The antibody Fv covers a patch of strands and loops on a copper-binding protein from Burkholderiales. The patch combines a stretch rich in methionine and proline with basic residues on the strands and acidic residues in the neighboring loop.

Target: MPTAAAAAAATEPARNSLPWAEAEVRRVDAAAGKISLKHGDIKNLDMPPMTMVFQLRDKALLGNLKAGDRVRFTADKVNGSYTVVDIQPLP

Starting Fv: VH: EVQLVESGGGLVQPGGSLRLSCAASGFDFDYDDYHWVRQAPGKGLEWVAGIWPDFDRTYYADSVKGRFTISADTSKNTAYLQMNSLRAEDTAVYYCAREGPDPGQKFAYWGQGTLVTVSS VL: DIQMTQSPSSLSASVGDRVTITCRASQFVDSIFLAWYQQKPGKAPKLLIYGASTLQSGVPSRFSGSGSGTDFTLTISSLQPEDFATYYCQQFHSYPLTFGQGTKVEIK

Co-folded model of the target and the binder:
């Protein structure tokens, strides 16, 4: 259940509507809170497929992700940094 | 050692067709992308087409859209450029290129190029 | 489409000179999507700088890149004989991917 985070997100509706993109995890840097993704289109950023390093909004988003995993994720530019907002394994 | 090797260039008449190949070898990463970049004699670089097979995405410059088709056979580490309805302005050296391992390294790897001449 | 315009189109310089090449984008380009290439006659382009300012491995420290937004600069602090070549900027912020028209650096 999204409790306090959902209340904060209600004041930022654009983040709740970020489109999903697909990726393969290239590298995880848990200590730095960064993830390298070979990703497809990220529509809200007009970003085509490429390999890129993202900051994670929250290190807890990493879960058990490892290199080679297929994922879907949302991203935005936060304080000048390309940032993963949500990420989860693809089924 | 990392290599991209283009082949299939040659002399062809206007309206004709030609198929270029780019064979990749020696790459340590699970790279996905292939791009074709051409250079007409005495001119600058022009990106022509790109493919990301894992994402089923292809991209074309307007100058070739509808005439050229990029494809890849990932099991053979090879990309192709099918060029149809060729015109004199398509005369160029065609390079195959790929991104590098670090973000922003587009394009870190280049082949030697293959010459396509479209002339009567 | 994002057009990349280089200035100058050509220049003549002596060994030891400081050389500055500019690249102007027709619209905003995030610096991470800006690259510079060196090309010598008969050879494929060679990646020189990526992310606007990061040197590719093996590139001498006399090369540097700077800029953001729409204005980017490649600088050679002390020109060497092997630096006489054509230089291209490139954006990959959006498709189509585009190069500048090139800057030919010649010996004076």
């Amino acid at each position: 259940m999204p409790t306090a985070a959902a209340a904060a997100a209600a004041t930022e509706p654009a983040r709740n509507s970020l489109p999903w993109a697909e990726a393969e995890v290239r590298r995880v840097d848990a200590a730095a809170g960064k993830i390298s993704l070979k990703h497809g289109d990220i529509k809200n950023l007009d970003m085509p497929p490429m390999t890129m390093v993202f900051q994670l909004r929250d290190k807890a988003l990493l879960g058990n992700l490892k290199a080679g995993d297929r994922v879907r994720f949302t991203a935005d530019k936060v304080n000048g940094s390309y940032t993963v907002v949500d990420i989860q394994p693809l089924p | 050692e990392v290599q991209l090797v283009e082949s299939g260039g040659g002399l062809v008449q206007p309206g004709g067709s030609l198929r270029l190949s780019c064979a990749a070898s020696g790459f340590d990463f699970d790279y996905d992308d292939y791009h074709w970049v051409r250079q007409a004699p005495g001119k600058g670089l022009e990106w022509v087409a790109g493919i990301w097979p894992d994402f089923d995405r292809t991209y074309y410059a307007d100058s070739v859209k509808g005439r050229f088709t990029i494809s890849a056979d990932t099991s053979k580490n090879t990309a192709y450029l099918q060029m149809n309805s060729l015109r004199a302005e398509d005369t160029a050296v065609y390079y195959c290129a790929r991104e590098g391992p670090d973000p922003g390294q587009k394009f870190a790897y280049w082949g030697q190029g293959t010459l396509v001449t479209v002339s009567s | 489409d994002i057009q990349m315009t280089q200035s100058p189109s050509s220049l003549s310089a002596s060994v030891g000179d400081r050389v500055t090449i500019t690249c102007r984008a027709s619209q905003f380009v995030d610096s991470i999507f800006l690259a510079w290439y060196q090309q010598k006659p008969g050879k494929a382009p060679k990646l020189l700088i990526y992310g606007a300012s990061t040197l590719q491995s093996g590139v001498p420290s006399r090369f540097s890149g700077s800029g953001s937004g729409t204005d980017f600069t490649l600088t050679i602090s002390s020109l060497q004989p092997e630096d006489f070549a054509t230089y291209y900027c490139q954006q990959f912020h959006s498709y189509p991917l585009t190069f500048g028209q090139g800057t030919k650096v010649e010996i004076k």

All structures and binding effects here are computed estimates, untested by experiment. HC and LC mark the antibody's heavy and light chains, and residues without either label belong to the target. Numbering is sequential along each chain.

## Variant 1

HC lysine 106 to serine is paired with LC phenylalanine 33 to leucine. The lysine grazes Pro49 and Met50, while the phenylalanine rests against Met50, Met52 and Tyr82. Predicted affinity falls relative to the start. Serine makes no stable contact and leucine retains only Met50, suggesting that it covers this nonpolar surface less well than the ring.

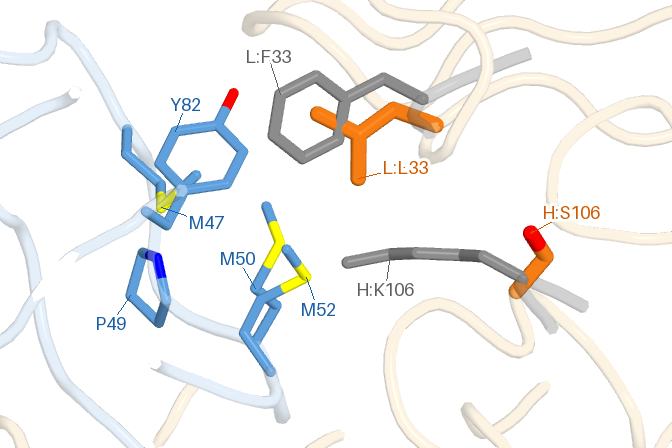
LC phenylalanine 33 to leucine and HC lysine 106 to serine, with old side chains gray, new ones orange, and target residues including Met50, Met52 and Tyr82 blue. The close-ups each come from a single predicted structure, whose polar contacts are dashed; the text goes by what most predictions agree on, which may be fewer bonds.

## Variant 2

The edits are HC tryptophan 52 to tyrosine and HC glutamate 99 to methionine. Tryptophan covers Pro49 and Met50, and glutamate hydrogen-bonds to the backbone and side chain of Thr51. The pair is expected to reduce affinity. Tyrosine keeps Pro49 and methionine reaches Met50, but this packing probably cannot replace the hydrogen bonds.

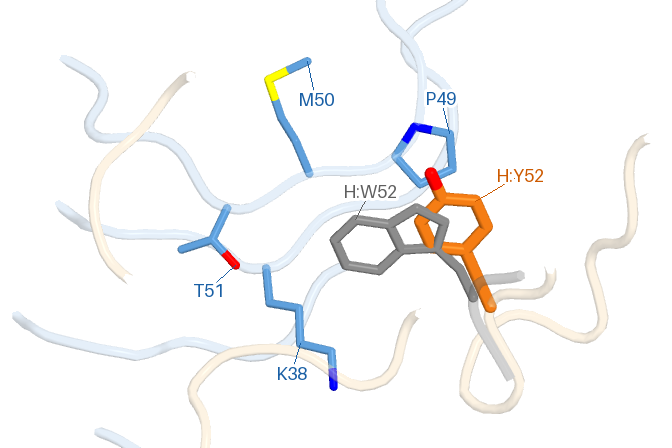
HC tryptophan 52 to tyrosine, with Pro49 and Met50.

## Variant 3

HC aspartate 54 to glycine accompanies HC phenylalanine 55 to leucine. Aspartate forms a salt bridge with Lys38, and the ring lies across Lys38, His39, Gly40 and Pro49. Predicted affinity falls sharply. No reliable binding pose emerges, so lost charge pairing and ring packing are only possible explanations.

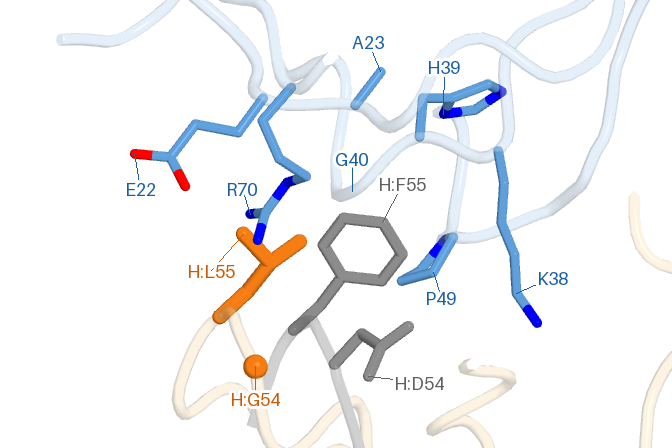
HC aspartate 54 to glycine and HC phenylalanine 55 to leucine, with Lys38 and Pro49.

## Variant 4

HC phenylalanine 55 to leucine now comes with HC arginine 57 to glutamate. Both original residues touch Pro49, and arginine also forms a salt bridge with Asp41. The combination is predicted to be severely damaging. Its pose is uncertain, though Asp41 could repel the new glutamate.

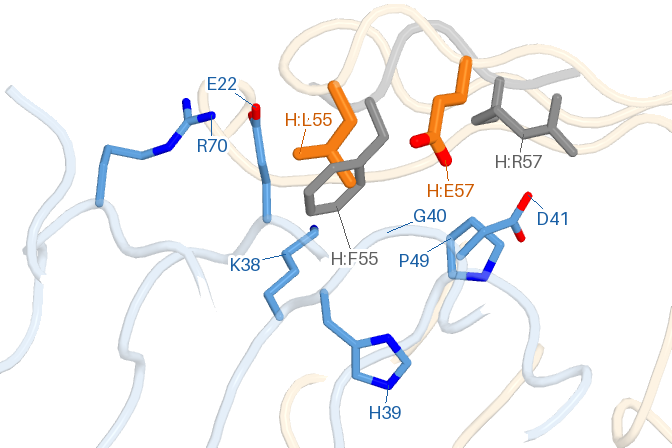
HC phenylalanine 55 to leucine and HC arginine 57 to glutamate, with Asp41 and Pro49.

## Variant 5

A single edit, HC arginine 57 to tyrosine, replaces the partner of Asp41 and Pro49. It is expected to reduce affinity greatly. The Fv cannot be placed reliably, but the result suggests that a neutral ring is a poor substitute for the positive charge.

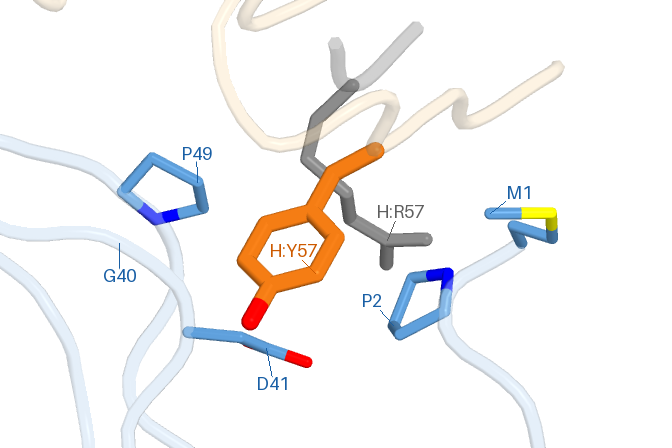
HC arginine 57 to tyrosine, with Asp41 and Pro49.

## Variant 6

LC isoleucine 32 to proline alters a residue that only brushes Tyr82. Predicted affinity rises, and this becomes the running best. Proline has no persistent target contact, yet HC Trp52 now meets Lys38 and HC Asp102 forms a salt bridge with Arg27. The benefit may be indirect, through a stiffer loop.

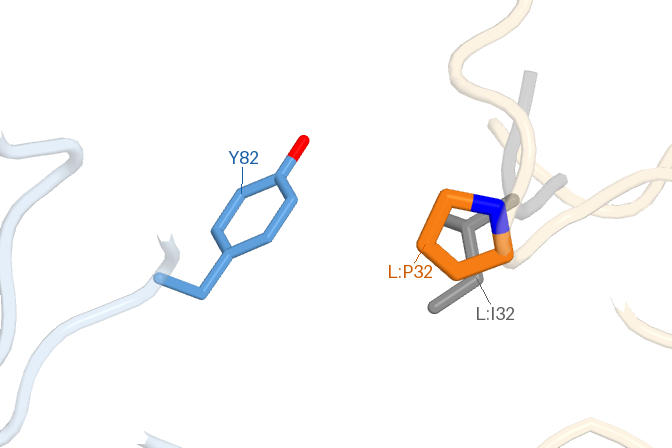
LC isoleucine 32 to proline, with Tyr82.

## Variant 7

HC proline 103 to asparagine joins LC tyrosine 95 to alanine. The proline sits against Thr51, Met52 and Val53, and the tyrosine against Pro48. Together they are predicted to be damaging. Asparagine holds only Val53 and alanine hardly reaches Pro48, so thinner packing at either site may be responsible.

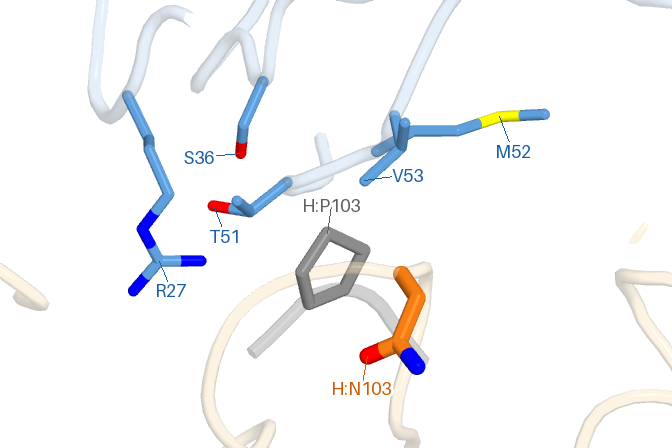
HC proline 103 to asparagine, with Thr51, Met52 and Val53.

## Variant 8

HC aspartate 32 to tyrosine changes a residue lying against Lys38. Predicted affinity falls steeply. The ring merely skims Arg26 and Lys38, and HC Glu99 loses its bond to the Thr51 backbone. A small acid probably suits this basic spot better.

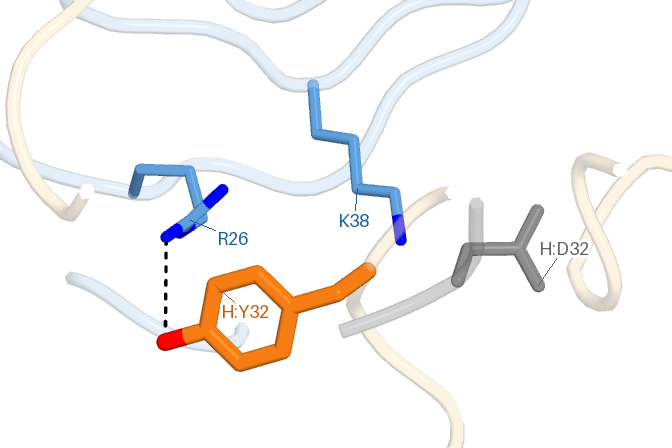
HC aspartate 32 to tyrosine, with Arg26 and Lys38.

## Variant 9

This variant combines HC phenylalanine 29 to glutamate with HC aspartate 102 to glutamate. The ring lightly touches Arg26, and aspartate pairs with Arg27. The edits are expected to reduce affinity. HC Glu29 grazes Lys38, the Arg27 salt bridge survives, and LC Phe92 leaves Met50. These contacts offer no clear cause.

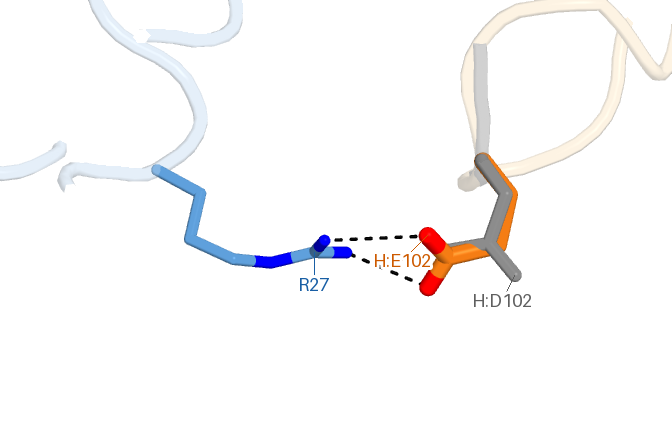
HC aspartate 102 to glutamate, with Arg27.

## Variant 10

HC glutamate 99 to asparagine replaces the hydrogen-bond partner of Thr51. The edit is predicted to be highly damaging. Asparagine makes no lasting contact, and although HC Gly104 gains a backbone bond to Thr51, HC Phe55 and HC Arg57 slip off Pro49. Glutamate's reach and charge likely help seat the interface.

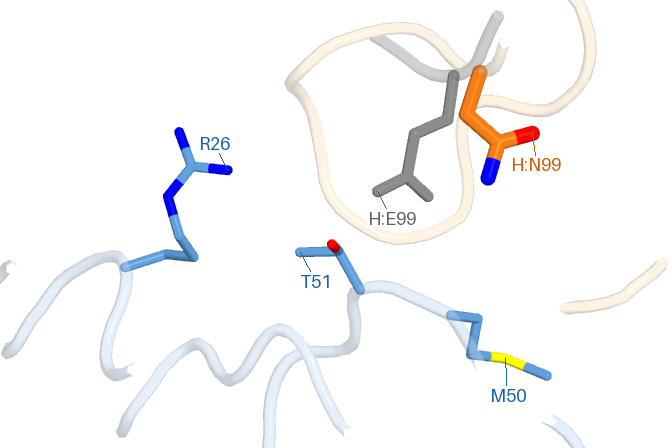
HC glutamate 99 to asparagine, with Met50 and Thr51.

## Variant 11

HC phenylalanine 55 to histidine comes with HC glycine 104 to glutamine. The ring spans Lys38 through Gly40 and Pro49, while glycine just reaches Thr51. Predicted affinity falls far below the running best. Without a dependable pose, a more polar ring and crowding near Thr51 both remain conjectures.

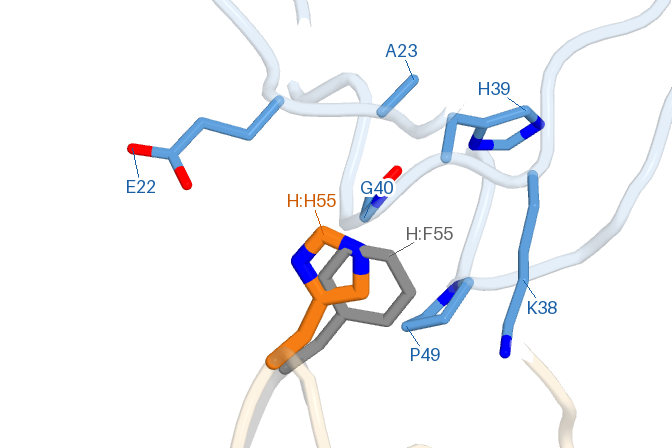
HC phenylalanine 55 to histidine, with Lys38, His39, Gly40 and Pro49.

## Variant 12

The edits are HC proline 101 to glutamate and LC histidine 93 to methionine. Proline skims Arg26 and Arg27, and histidine skims Asp46, Pro48 and Tyr82. The pair is expected to enhance affinity, and both enter the running best. The new side chains make only glancing contacts, while HC Asp30 shifts its backbone hydrogen bond from Lys38 to Arg26. Attraction between glutamate and Arg27 may help, but the cause is unclear.

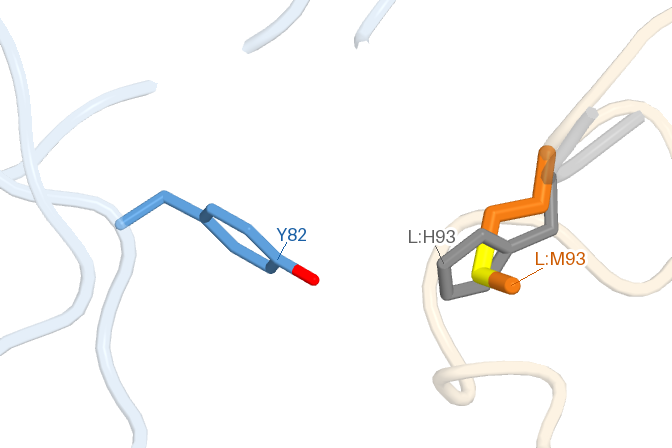
LC histidine 93 to methionine, with Tyr82.

## Variant 13

HC arginine 57 to histidine and HC glutamate 99 to alanine change the partners of Asp41 and Thr51, respectively. Predicted affinity falls substantially. Histidine hydrogen-bonds to Asp41 in place of the salt bridge, and alanine has no stable contact. Weakening either polar anchor could explain the drop.

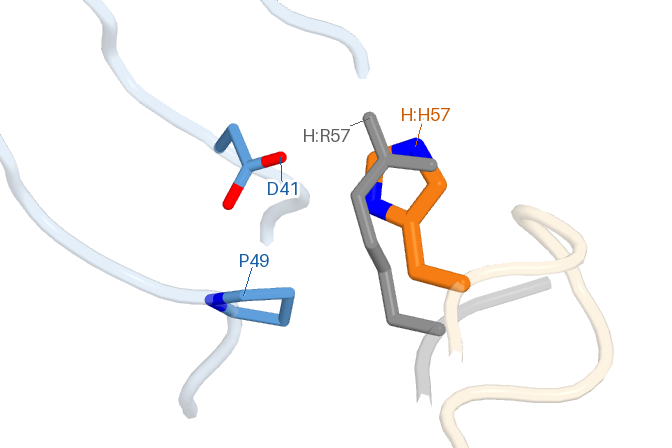
HC arginine 57 to histidine, with Asp41 and Pro49.

## Variant 14

HC tyrosine 59 to alanine accompanies HC glutamate 99 to aspartate. Tyrosine leans on Pro49, and glutamate bonds to Thr51. This is predicted to be damaging. Neither replacement holds a target contact. Aspartate keeps the charge but appears too short, although the missing ring may also matter.

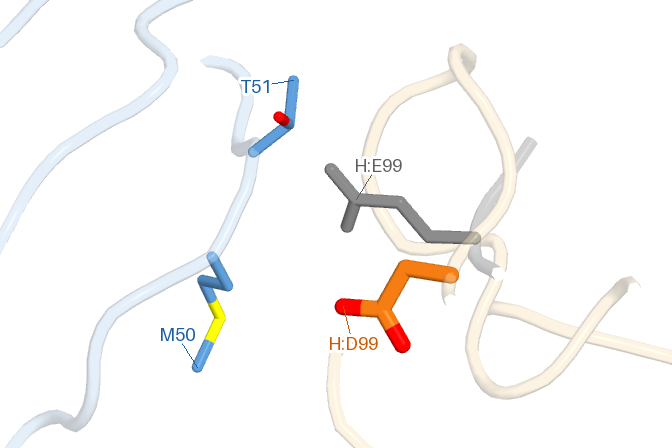
HC glutamate 99 to aspartate, with Met50 and Thr51.

## Variant 15

HC phenylalanine 29 to tyrosine is paired with LC tyrosine 95 to arginine. The original rings rest on Arg26 and Pro48, respectively. The pair is expected to reduce affinity strongly. HC Tyr29 loses Arg26, while LC Arg95 keeps Pro48 and adds salt bridges to Asp41 and Asp46. HC Phe55 and HC Arg57 both leave Pro49, suggesting that the new bridges come at the cost of packing.

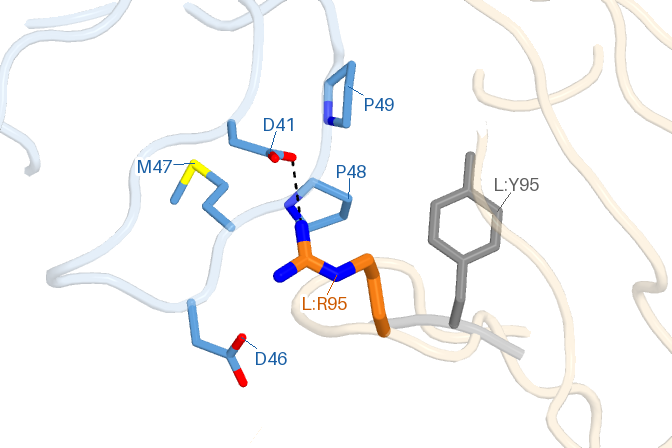
LC tyrosine 95 to arginine, with Asp41, Asp46 and Pro48.

## Variant 16

HC phenylalanine 29 to tyrosine, at the ring touching Arg26, now stands alone. It is predicted to be tolerated, with little change, and is not carried forward. Tyrosine makes no persistent contact, so this ring's packing seems dispensable. That points to LC Arg95 as the main liability in variant 15.

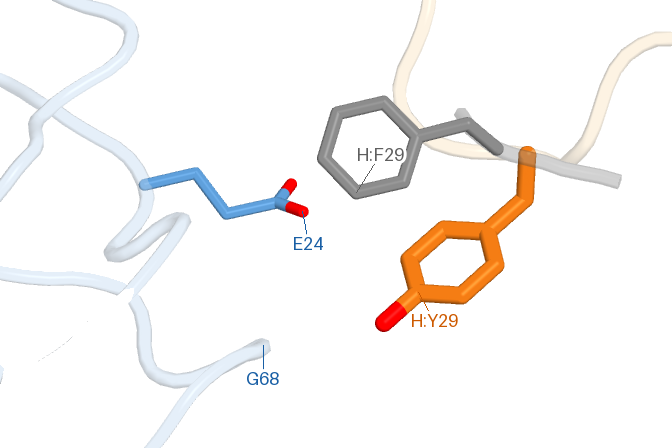
HC phenylalanine 29 to tyrosine, with Glu24 and Gly68, and the old binder overlaid on the new pose.

## Variant 17

HC aspartate 30 to serine joins LC methionine 93 to arginine. Aspartate makes a backbone hydrogen bond with Arg26 but lies near the like-charged Glu24, and methionine brushes Asp46 and Pro48. The combination is predicted to be advantageous and becomes the running best. Serine rests on Arg26 and makes a backbone hydrogen bond with Lys38. Arginine bonds to the backbones of Leu45 and Asp46 and lies against Met47. Relieved repulsion and a firmer hold on this stretch may both contribute.

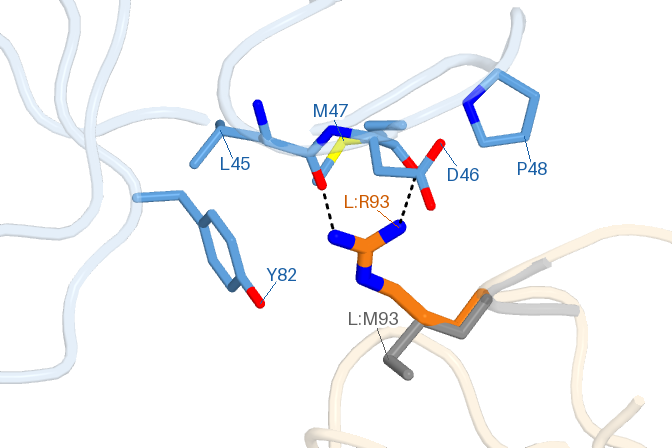
LC methionine 93 to arginine, with Leu45, Asp46 and Met47.

## The resulting design

Variant 17 is the overall best, with predicted affinity far above the start and a confidently modeled interface. It carries HC Ser30, HC Glu101, LC Pro32 and LC Arg93.

Final Fv: VH: EVQLVESGGGLVQPGGSLRLSCAASGFDFSYDDYHWVRQAPGKGLEWVAGIWPDFDRTYYADSVKGRFTISADTSKNTAYLQMNSLRAEDTAVYYCAREGEDPGQKFAYWGQGTLVTVSS VL: DIQMTQSPSSLSASVGDRVTITCRASQFVDSPFLAWYQQKPGKAPKLLIYGASTLQSGVPSRFSGSGSGTDFTLTISSLQPEDFATYYCQQFRSYPLTFGQGTKVEIK

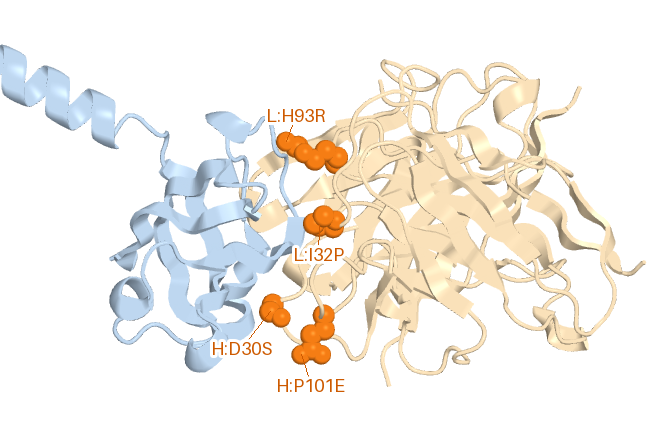
The final complex, with the target pale blue, the binder pale orange, and side chains that differ from the start as orange spheres.

The predictions favor rings over the target's nonpolar stretch: HC Trp52, HC Phe55 and HC Tyr59 around Pro49, LC Tyr95 on Pro48, and LC Phe33 and HC Pro103 on Met52. Evidence for these comes from paired edits, so their individual weights are uncertain. Single edits more directly support arginine at HC 57 for Asp41, glutamate at HC 99 for Thr51, and aspartate at HC 32 beside Lys38, which also pairs with HC Asp54.

Around that core, the models prefer proline at LC 32 and, together, a small neutral residue at HC 30 and a long hydrogen-bond donor at LC 93. They disfavor shrinking the core rings, shortening or neutralizing the charged anchors, and adding salt bridges at the expense of packing on Pro49.